The target is the Rap1a immunity protein domain-containing protein, with the sequence: MPKKLSPFSFVKHLLVSCLLLTTAALATSTATRADFIDGNALQLYCTSQNPTDDAICIVYITGAVDAFTTVDLFSEKSSDNKRVFCMPEGIQPDALKATTMTWMQRPEANLDFAATLLIWGAMKNSYGCPE

The starting antibody Fv, numbered sequentially along its heavy (H:) and light (L:) chains, is: VH: QVQLVQSGAEVKKPGASVKVSCKGSGYTFTSYTMHWVRQAPGQRLEWIGEILILLQYKKYNQKFKGRVTLTVDISASTAYMELSSLRSEDTAVYYCARFRLGEYGGFDIWGQGTLVTVSS VL: DVVMTQSPLSLPVTPGEPASISCRSSQSLVTGAGINSLNWYLQKPGQSPQLLIYGASNRASGVPDRFSGSGSGTDFTLKISRVEAEDVGVYYCMQGNYLPYTFGQGTKVEIK

Predicted structure:
Amino acid sequence: MPKKLSPFSFVKHLLVSCLLLTTAALATSTATRADFIDGNALQLYCTSQNPTDDAICIVYITGAVDAFTTVDLFSEKSSDNKRVFCMPEGIQPDALKATTMTWMQRPEANLDFAATLLIWGAMKNSYGCPE
Amino acid sequence: QVQLVQSGAEVKKPGASVKVSCKGSGYTFTSYTMHWVRQAPGQRLEWIGEILILLQYKKYNQKFKGRVTLTVDISASTAYMELSSLRSEDTAVYYCARFRLGEYGGFDIWGQGTLVTVSS
Amino acid sequence: DVVMTQSPLSLPVTPGEPASISCRSSQSLVTGAGINSLNWYLQKPGQSPQLLIYGASNRASGVPDRFSGSGSGTDFTLKISRVEAEDVGVYYCMQGNYLPYTFGQGTKVEIK
């Protein structure tokens, strides 16, 4: 049997597909890059104090997390797979932003990866369900 | 018609708290960030903080650290600013003003202002 | 905090005469998107501020075309091509790029 792809490699393929599905909503506002933003762009928005940039940061991160937990719940219901994320009840957008930025500031982080891949890694690291 | 209507003038003693309301009408309340700005007599405008209404995500001017709380009641289309531990220097007109999400714009609609007077 | 400095602070004008107000910031106001986060507001006597210009040069809805904004980075100008009696009040520039958002001192425009 072929060895399983690493979680990192598999997530890269999934994130490209997800971002293509969402580009219709974003294409009118970001003109030059059609498919998704990477960690460099996300970091730019999330470290900016400009109110429009910071709103983009928060909305992007919370939207990505909502999508992850929705898919997680659907997968659990449909296939008996365990949930990937055990999000605390009442978690705040500030906590999601702080968690993501801390993850992306690690020396080993590769900000050339898709923003949603980096957010997924941050959420898995901080809020992944126990084995 | 789009408008922001604030609660009436308040007179407070030092050490008290004040809560100012700002009711939006004529537009989609959750499509905006609500900002609060004050103007002491003869002084320039001073930004207090903001709340992104849809997500209730808040940012504050560090000058007011720990004394200001921004909240919203989405069902009532009303934003609130509470300022605690009042001092005479907090005497000012307090404004709410809206800012559209997703645009590099400005405060296109302002409330009428609420005079808060702090005196012993 | 980013310091916003207006000049002049008092501007007496004759109706029909042009007026020009400058605003300087202590830091560049260009965002990563290439937009200058600089607004102009007018506060008429006894009224709330009203938005005149956003993004350094864009007129807000309902603002007459005698008002124009220009500038980039740290130096900005508001011009009124022909001042009218209803234009009296205090003009403020504001930066929205750095917390806390900050306003200039104001320029009082009055009829002489």

All structures and binding effects described here are computed predictions, and none has been measured experimentally.

The first trial makes H:p.Leu101Ser + L:p.Tyr101Leu. H:Leu101, in CDR-H3, only grazes target Ala55, while L:Tyr101, in CDR-L3, rests on target Pro51 and hydrogen-bonds to the backbone of target Gln49. The predicted effect is strongly negative, so the starting design remains the baseline. The variant cannot be placed reliably on the target, and this trial alone cannot divide the loss between the two mutations.

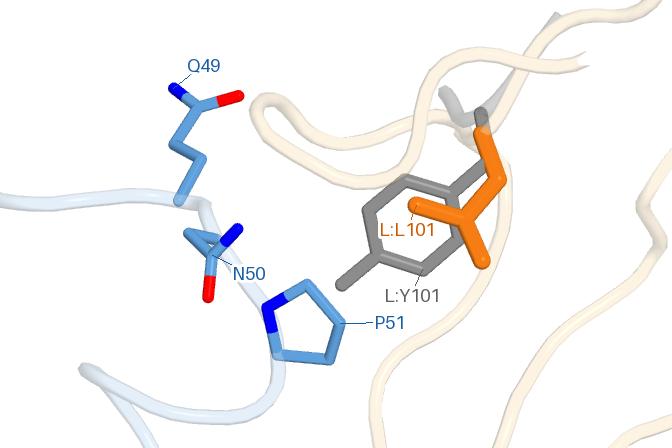
L:p.Tyr101Leu is laid onto the baseline pose, with the old side chain gray, the new one orange and target Gln49, Asn50 and Pro51 blue. Dashes in these pictures mark polar contacts in a single prediction; only those that persist from model to model count as bonds in the text.

The second trial, H:p.Gly102Phe + L:p.Gly32Ile, replaces a CDR-H3 glycine that brushes target Thr52 and a CDR-L1 glycine with no persistent contact. Predicted affinity is higher, and both mutations enter the baseline. H:Phe102 lies against target Ala55, Ile56 and Val59, and L:Ile32 against target Leu44, Tyr45 and Asp53. Together they probably bury more of the nonpolar helical surface, although H:Lys59 now sits near the like charge of target Lys97.

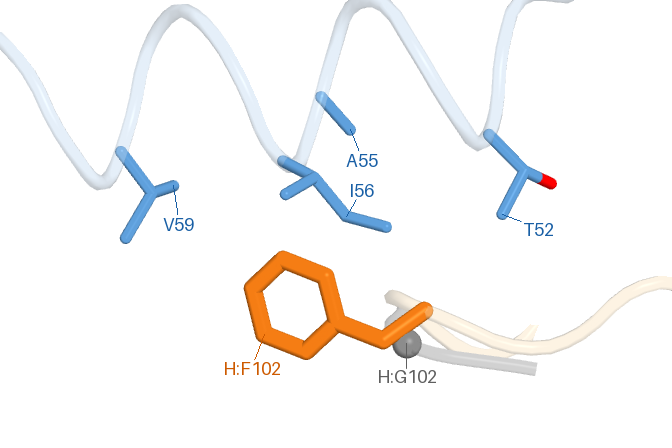
H:p.Gly102Phe is shown with target Thr52, Ala55, Ile56 and Val59.

The third trial makes H:p.Leu55Pro + H:p.Tyr104His. H:Leu55, in CDR-H2, contacts target Val59 and Thr62, and H:Tyr104, in CDR-H3, covers target Asn50 and Thr52 while hydrogen-bonding to Asp53. Predicted affinity is much lower, and no dependable complex emerges. Proline may distort CDR-H2 and histidine may fall short of the aspartate, but the two effects are not separated.

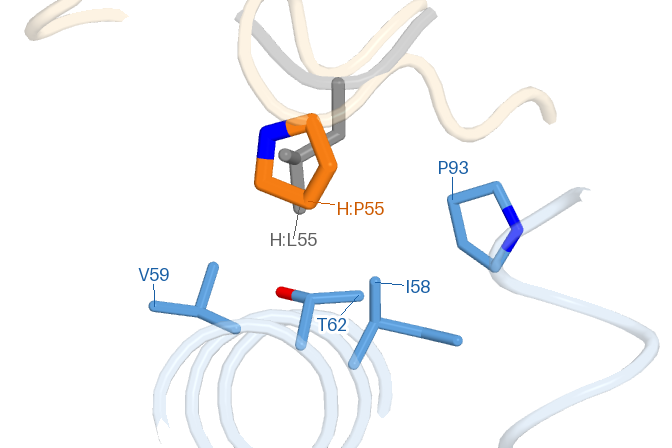
H:p.Leu55Pro is shown with target Ile58, Val59, Thr62 and Pro93.

In the fourth trial, H:p.Glu103Thr + H:p.Tyr104Thr replaces the same tyrosine and its neighbour, whose backbone hydrogen-bonds to target Thr52. The pair has a large negative predicted effect, and the binding geometry is left uncertain. Two adjacent β-branched residues may reshape the loop, and threonine has neither the ring nor the reach of tyrosine.

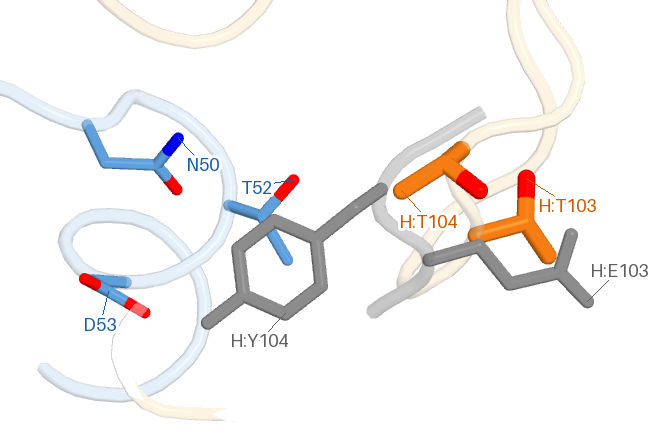
H:p.Glu103Thr + H:p.Tyr104Thr appears beside target Asn50, Thr52 and Asp53.

The fifth trial, H:p.Glu103Thr + H:p.Tyr104His, alters the same partners of target Asn50, Thr52 and Asp53. Predicted affinity is lower than the baseline's, though the drop is smaller than in the fourth trial. H:Thr103 keeps the backbone bond, but H:His104 touches only target Thr52, and L:Ile32 loses target Tyr45. Since these two variants differ only at H:104, an aromatic ring appears to preserve part of tyrosine's role.

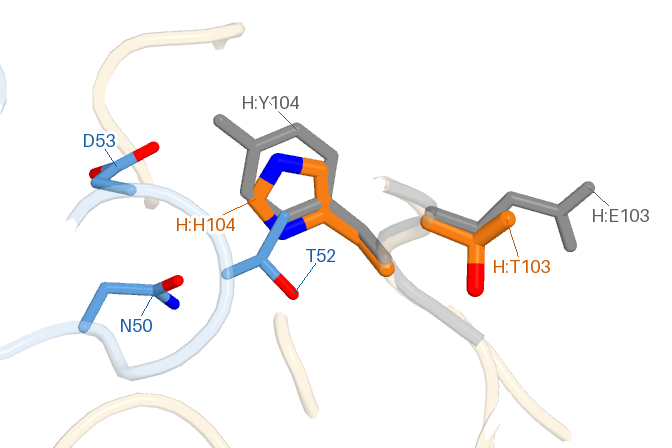
H:p.Glu103Thr + H:p.Tyr104His appears beside target Asn50, Thr52 and Asp53.

The sixth trial, H:p.Phe102Gly + L:p.Thr31Asn, removes the ring lying on target Ala55, Ile56 and Val59 and changes a CDR-L1 residue that skims target Asn50. Predicted affinity is essentially unchanged, and the baseline is kept. H:Gly102 and L:Asn31 make only marginal contact, while L:Ser37 gains a hydrogen bond to target Asn50. Either the phenylalanine contributes little, which would point to L:Ile32 in the second trial, or the light-chain changes offset its removal.

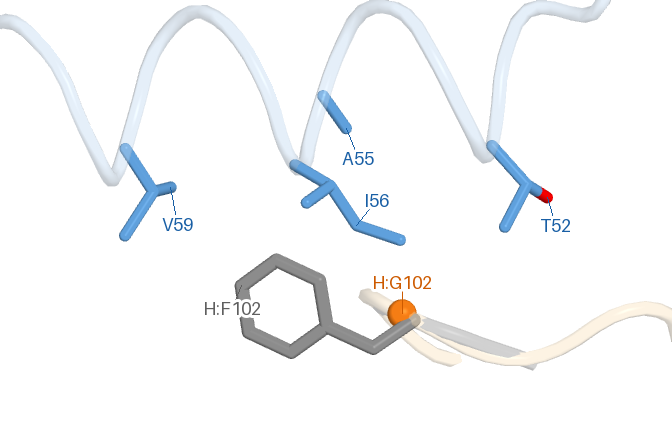
H:p.Phe102Gly is shown with target Thr52, Ala55, Ile56 and Val59.

The seventh trial makes H:p.Tyr57Met + H:p.Phe102Val. Alongside that same phenylalanine, it replaces a CDR-H2 tyrosine that hydrogen-bonds to target Asp54 and lies against Asp54, Ile58 and Asp94. The predicted effect is strongly negative, with no trustworthy pose. Methionine cannot supply the tyrosine's hydroxyl or flat ring, a plausible cause given that glycine is tolerated at H:102, although valine may carry its own cost.

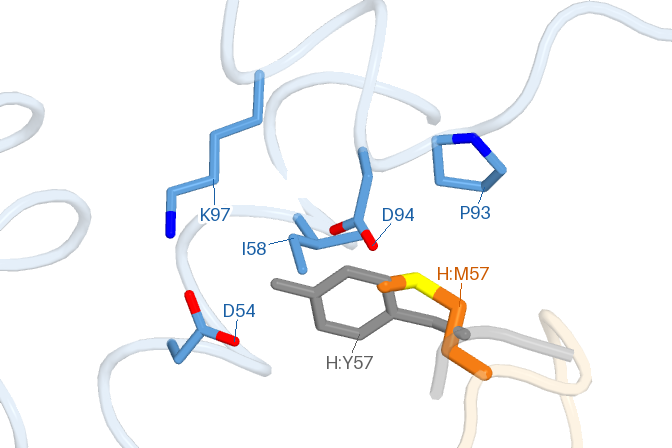
H:p.Tyr57Met is drawn among target Asp54, Ile58, Pro93, Asp94 and Lys97.

The eighth trial applies H:p.Leu101Ser alone, at the residue that grazes target Ala55. Predicted affinity is far lower, and the complex is not reliably modelled. So slight a contact does not explain the loss; the leucine may instead support the shape of CDR-H3. This mutation could therefore suffice to account for the first trial.

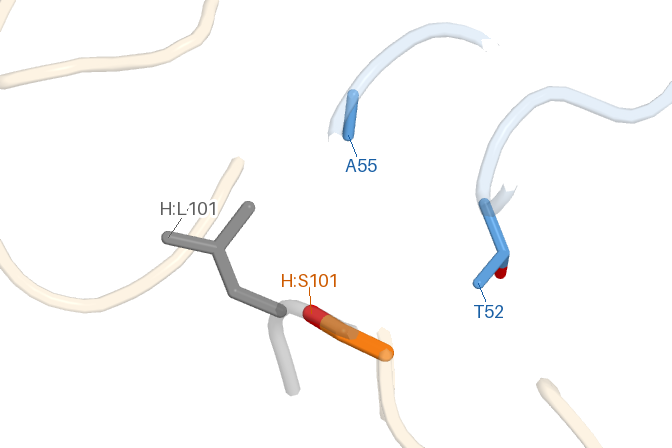
H:p.Leu101Ser is laid onto the baseline pose beside target Thr52 and Ala55.

In the ninth trial, H:p.Phe102Ser + L:p.Asn97Ser replaces the ring over target Ala55, Ile56 and Val59 and a CDR-L3 asparagine that bonds to target Asn50 through both backbone and side chain. A large negative effect is predicted, and no pose is well defined. Serine may be too short to reach target Asn50 or too polar for the nonpolar patch.

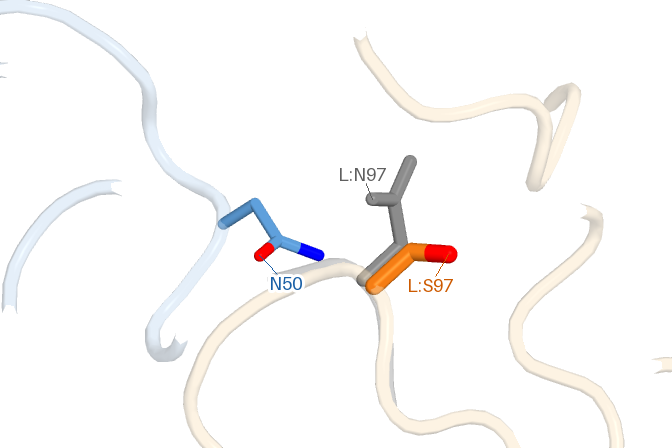
L:p.Asn97Ser is shown with target Asn50.

The tenth trial, H:p.Lys59Tyr, changes a CDR-H2 lysine that forms a salt bridge with target Asp54 but lies near target Lys97. The predicted effect is negative. H:Tyr59 contacts and hydrogen-bonds to target Asp54, while H:Tyr57 loses both of those interactions. The new ring appears to displace an existing partner, and this, with the lost salt bridge, probably outweighs any relief of charge repulsion.

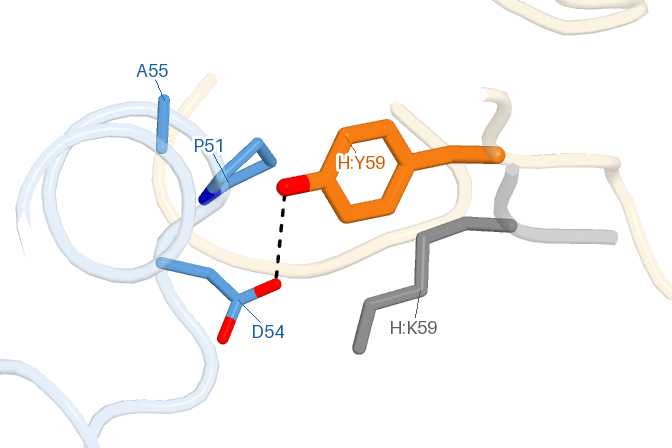
H:p.Lys59Tyr appears beside target Pro51, Asp54 and Ala55.

The eleventh trial, H:p.Leu55Ala + L:p.Tyr101Trp, shortens the leucine on target Val59 and Thr62 and enlarges the ring on target Pro51. The variant has lower predicted affinity. L:Trp101 still meets the proline, whereas H:Ala55 merely brushes target Ile58 and Pro93. Lost hydrophobic contact at H:55 is the likelier reason, though the bulk of tryptophan may also matter.

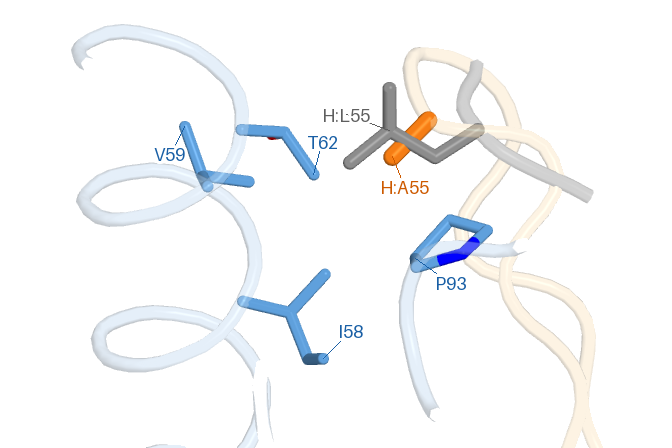
H:p.Leu55Ala is shown with target Ile58, Val59, Thr62 and Pro93.

The twelfth trial, H:p.Leu55Gln + L:p.Asn97Pro, changes that leucine together with the asparagine bonded to target Asn50. Predicted affinity is much lower, and the new contacts cannot be assigned with confidence. Glutamine would bring a polar amide toward target Val59, while proline lacks both the backbone NH and the side-chain amide of asparagine. Either could be responsible.

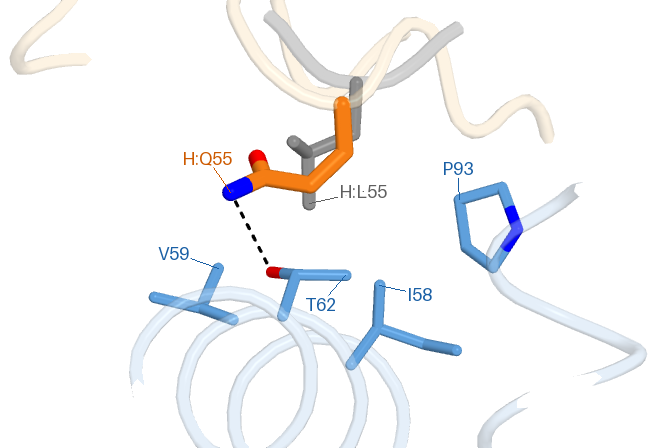
H:p.Leu55Gln is drawn among target Ile58, Val59, Thr62 and Pro93.

The thirteenth trial makes H:p.Phe102Leu + L:p.Ile32Val. The phenylalanine covers target Ala55, Ile56 and Val59, and the isoleucine covers target Leu44, Tyr45 and Asp53. Here the predicted effect is negative. H:Leu102 no longer reaches target Val59, L:Val32 misses target Tyr45, and H:Tyr104 loses target Asn50. The smaller side chains probably fill the interface less well, and the sixth trial hints that the change at L:32 matters more.

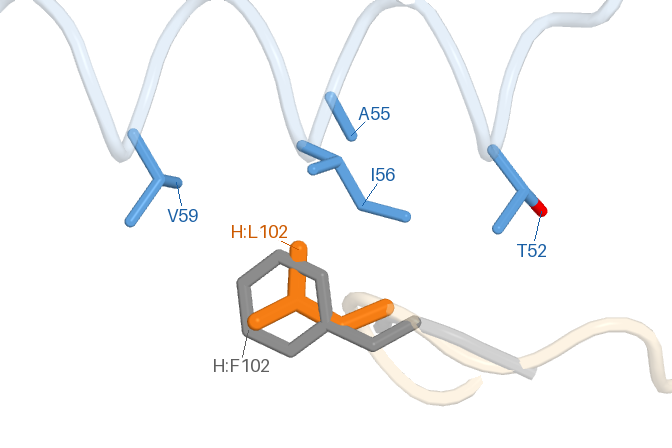
H:p.Phe102Leu is shown with target Thr52, Ala55, Ile56 and Val59.

The fourteenth trial, H:p.Arg100Val, alters a CDR-H3 residue with no sustained contact with the target. The predicted effect is strongly negative, leaving no reliable model of the complex. Interface contacts offer no explanation. Like its neighbour H:Leu101, the arginine may hold the loop in its binding conformation.

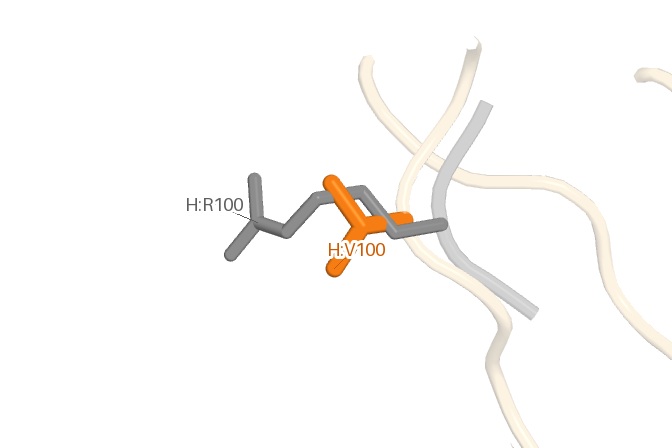
H:p.Arg100Val is shown with no target residue close enough to be drawn.

In the fifteenth trial, L:p.Tyr101Pro replaces the ring resting on target Pro51. Predicted affinity is higher, and the mutation joins the baseline. L:Pro101 makes no lasting contact itself, but L:Leu99 shifts from target Pro51 to Gln49, where it also gains a backbone hydrogen bond, while L:Tyr98 leaves that glutamine. The benefit is probably indirect, with proline favoring a CDR-L3 shape that suits the target loop.

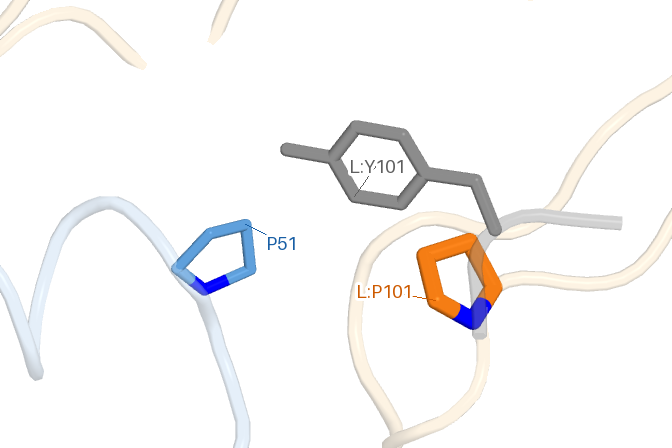
L:p.Tyr101Pro appears beside target Pro51.

The sixteenth trial makes L:p.Gly96Met + L:p.Leu99Tyr in CDR-L3. The glycine backbone hydrogen-bonds to target Asn50, and the leucine rests on target Gln49 and bonds to it through its backbone. The predicted effect is positive, and both mutations are carried forward. Both positions still form backbone bonds, while L:Met96 adds contact with target Pro51 and L:Tyr99 spans target Gln49, Pro51 and Asp54, hydrogen-bonding to the aspartate. H:Lys59 loses its salt bridge, but the new bond and fuller enclosure of the proline apparently more than compensate. Neither mutation can be credited alone.

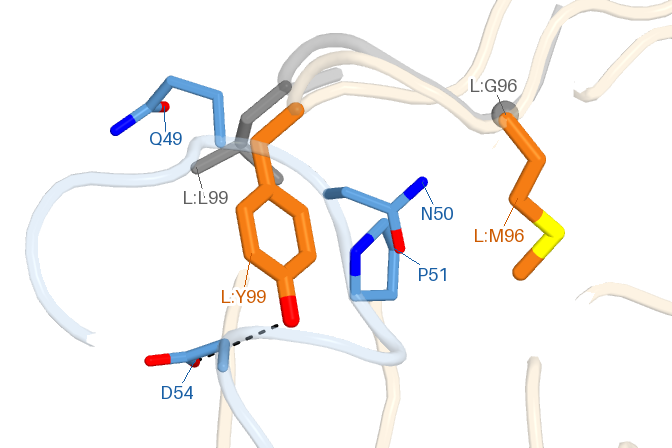
L:p.Gly96Met + L:p.Leu99Tyr is shown with target Gln49, Asn50, Pro51 and Asp54.

The best design of the series carries H:p.Gly102Phe + L:p.Gly32Ile + L:p.Gly96Met + L:p.Leu99Tyr + L:p.Tyr101Pro, and its predicted affinity is much higher than that of the start. Its interface is modelled with confidence, and its sequence is: VH: QVQLVQSGAEVKKPGASVKVSCKGSGYTFTSYTMHWVRQAPGQRLEWIGEILILLQYKKYNQKFKGRVTLTVDISASTAYMELSSLRSEDTAVYYCARFRLFEYGGFDIWGQGTLVTVSS VL: DVVMTQSPLSLPVTPGEPASISCRSSQSLVTIAGINSLNWYLQKPGQSPQLLIYGASNRASGVPDRFSGSGSGTDFTLKISRVEAEDVGVYYCMQMNYYPPTFGQGTKVEIK

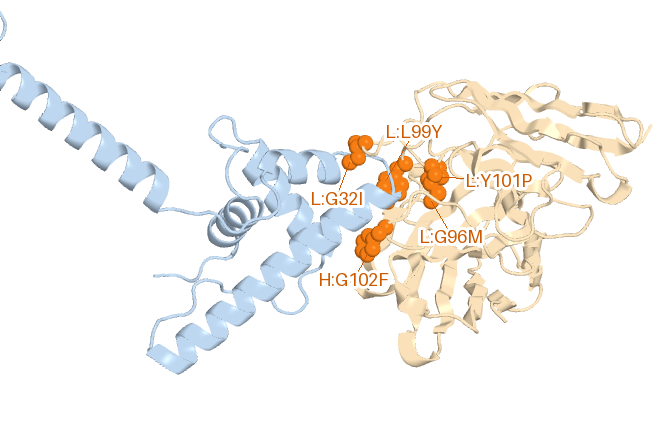
The whole final complex shows the target in pale blue, the binder in pale orange and the side chains that differ from the start as orange spheres.

Overall, the predictions favor a binder that covers the target's helices with sizeable nonpolar side chains and hydrogen-bonds to the adjoining polar residues. The nonpolar cover comes from H:Leu55 on target Val59 and Thr62, L:Ile32 on target Leu44 and Tyr45, and L:Met96 on target Pro51, with H:Phe102 a less certain contributor. Tyrosines suit the target's aspartates by offering both a ring and a hydroxyl: H:Tyr104 serves Asp53, and H:Tyr57 and L:Tyr99 serve Asp54. The target loop at Gln49 and Asn50 is best matched by L:Asn97 and the CDR-L3 backbone, with proline preferred to tyrosine at L:101.

Judging mostly from paired mutations, the predictions disfavor small, polar or proline residues at H:55, a shorter side chain at L:32, and replacement of H:Tyr57, H:Tyr104 or L:Asn97. Single mutations argue against tyrosine at H:59 and for keeping H:Arg100 and H:Leu101, which matter greatly to predicted binding despite having little or no contact with the target.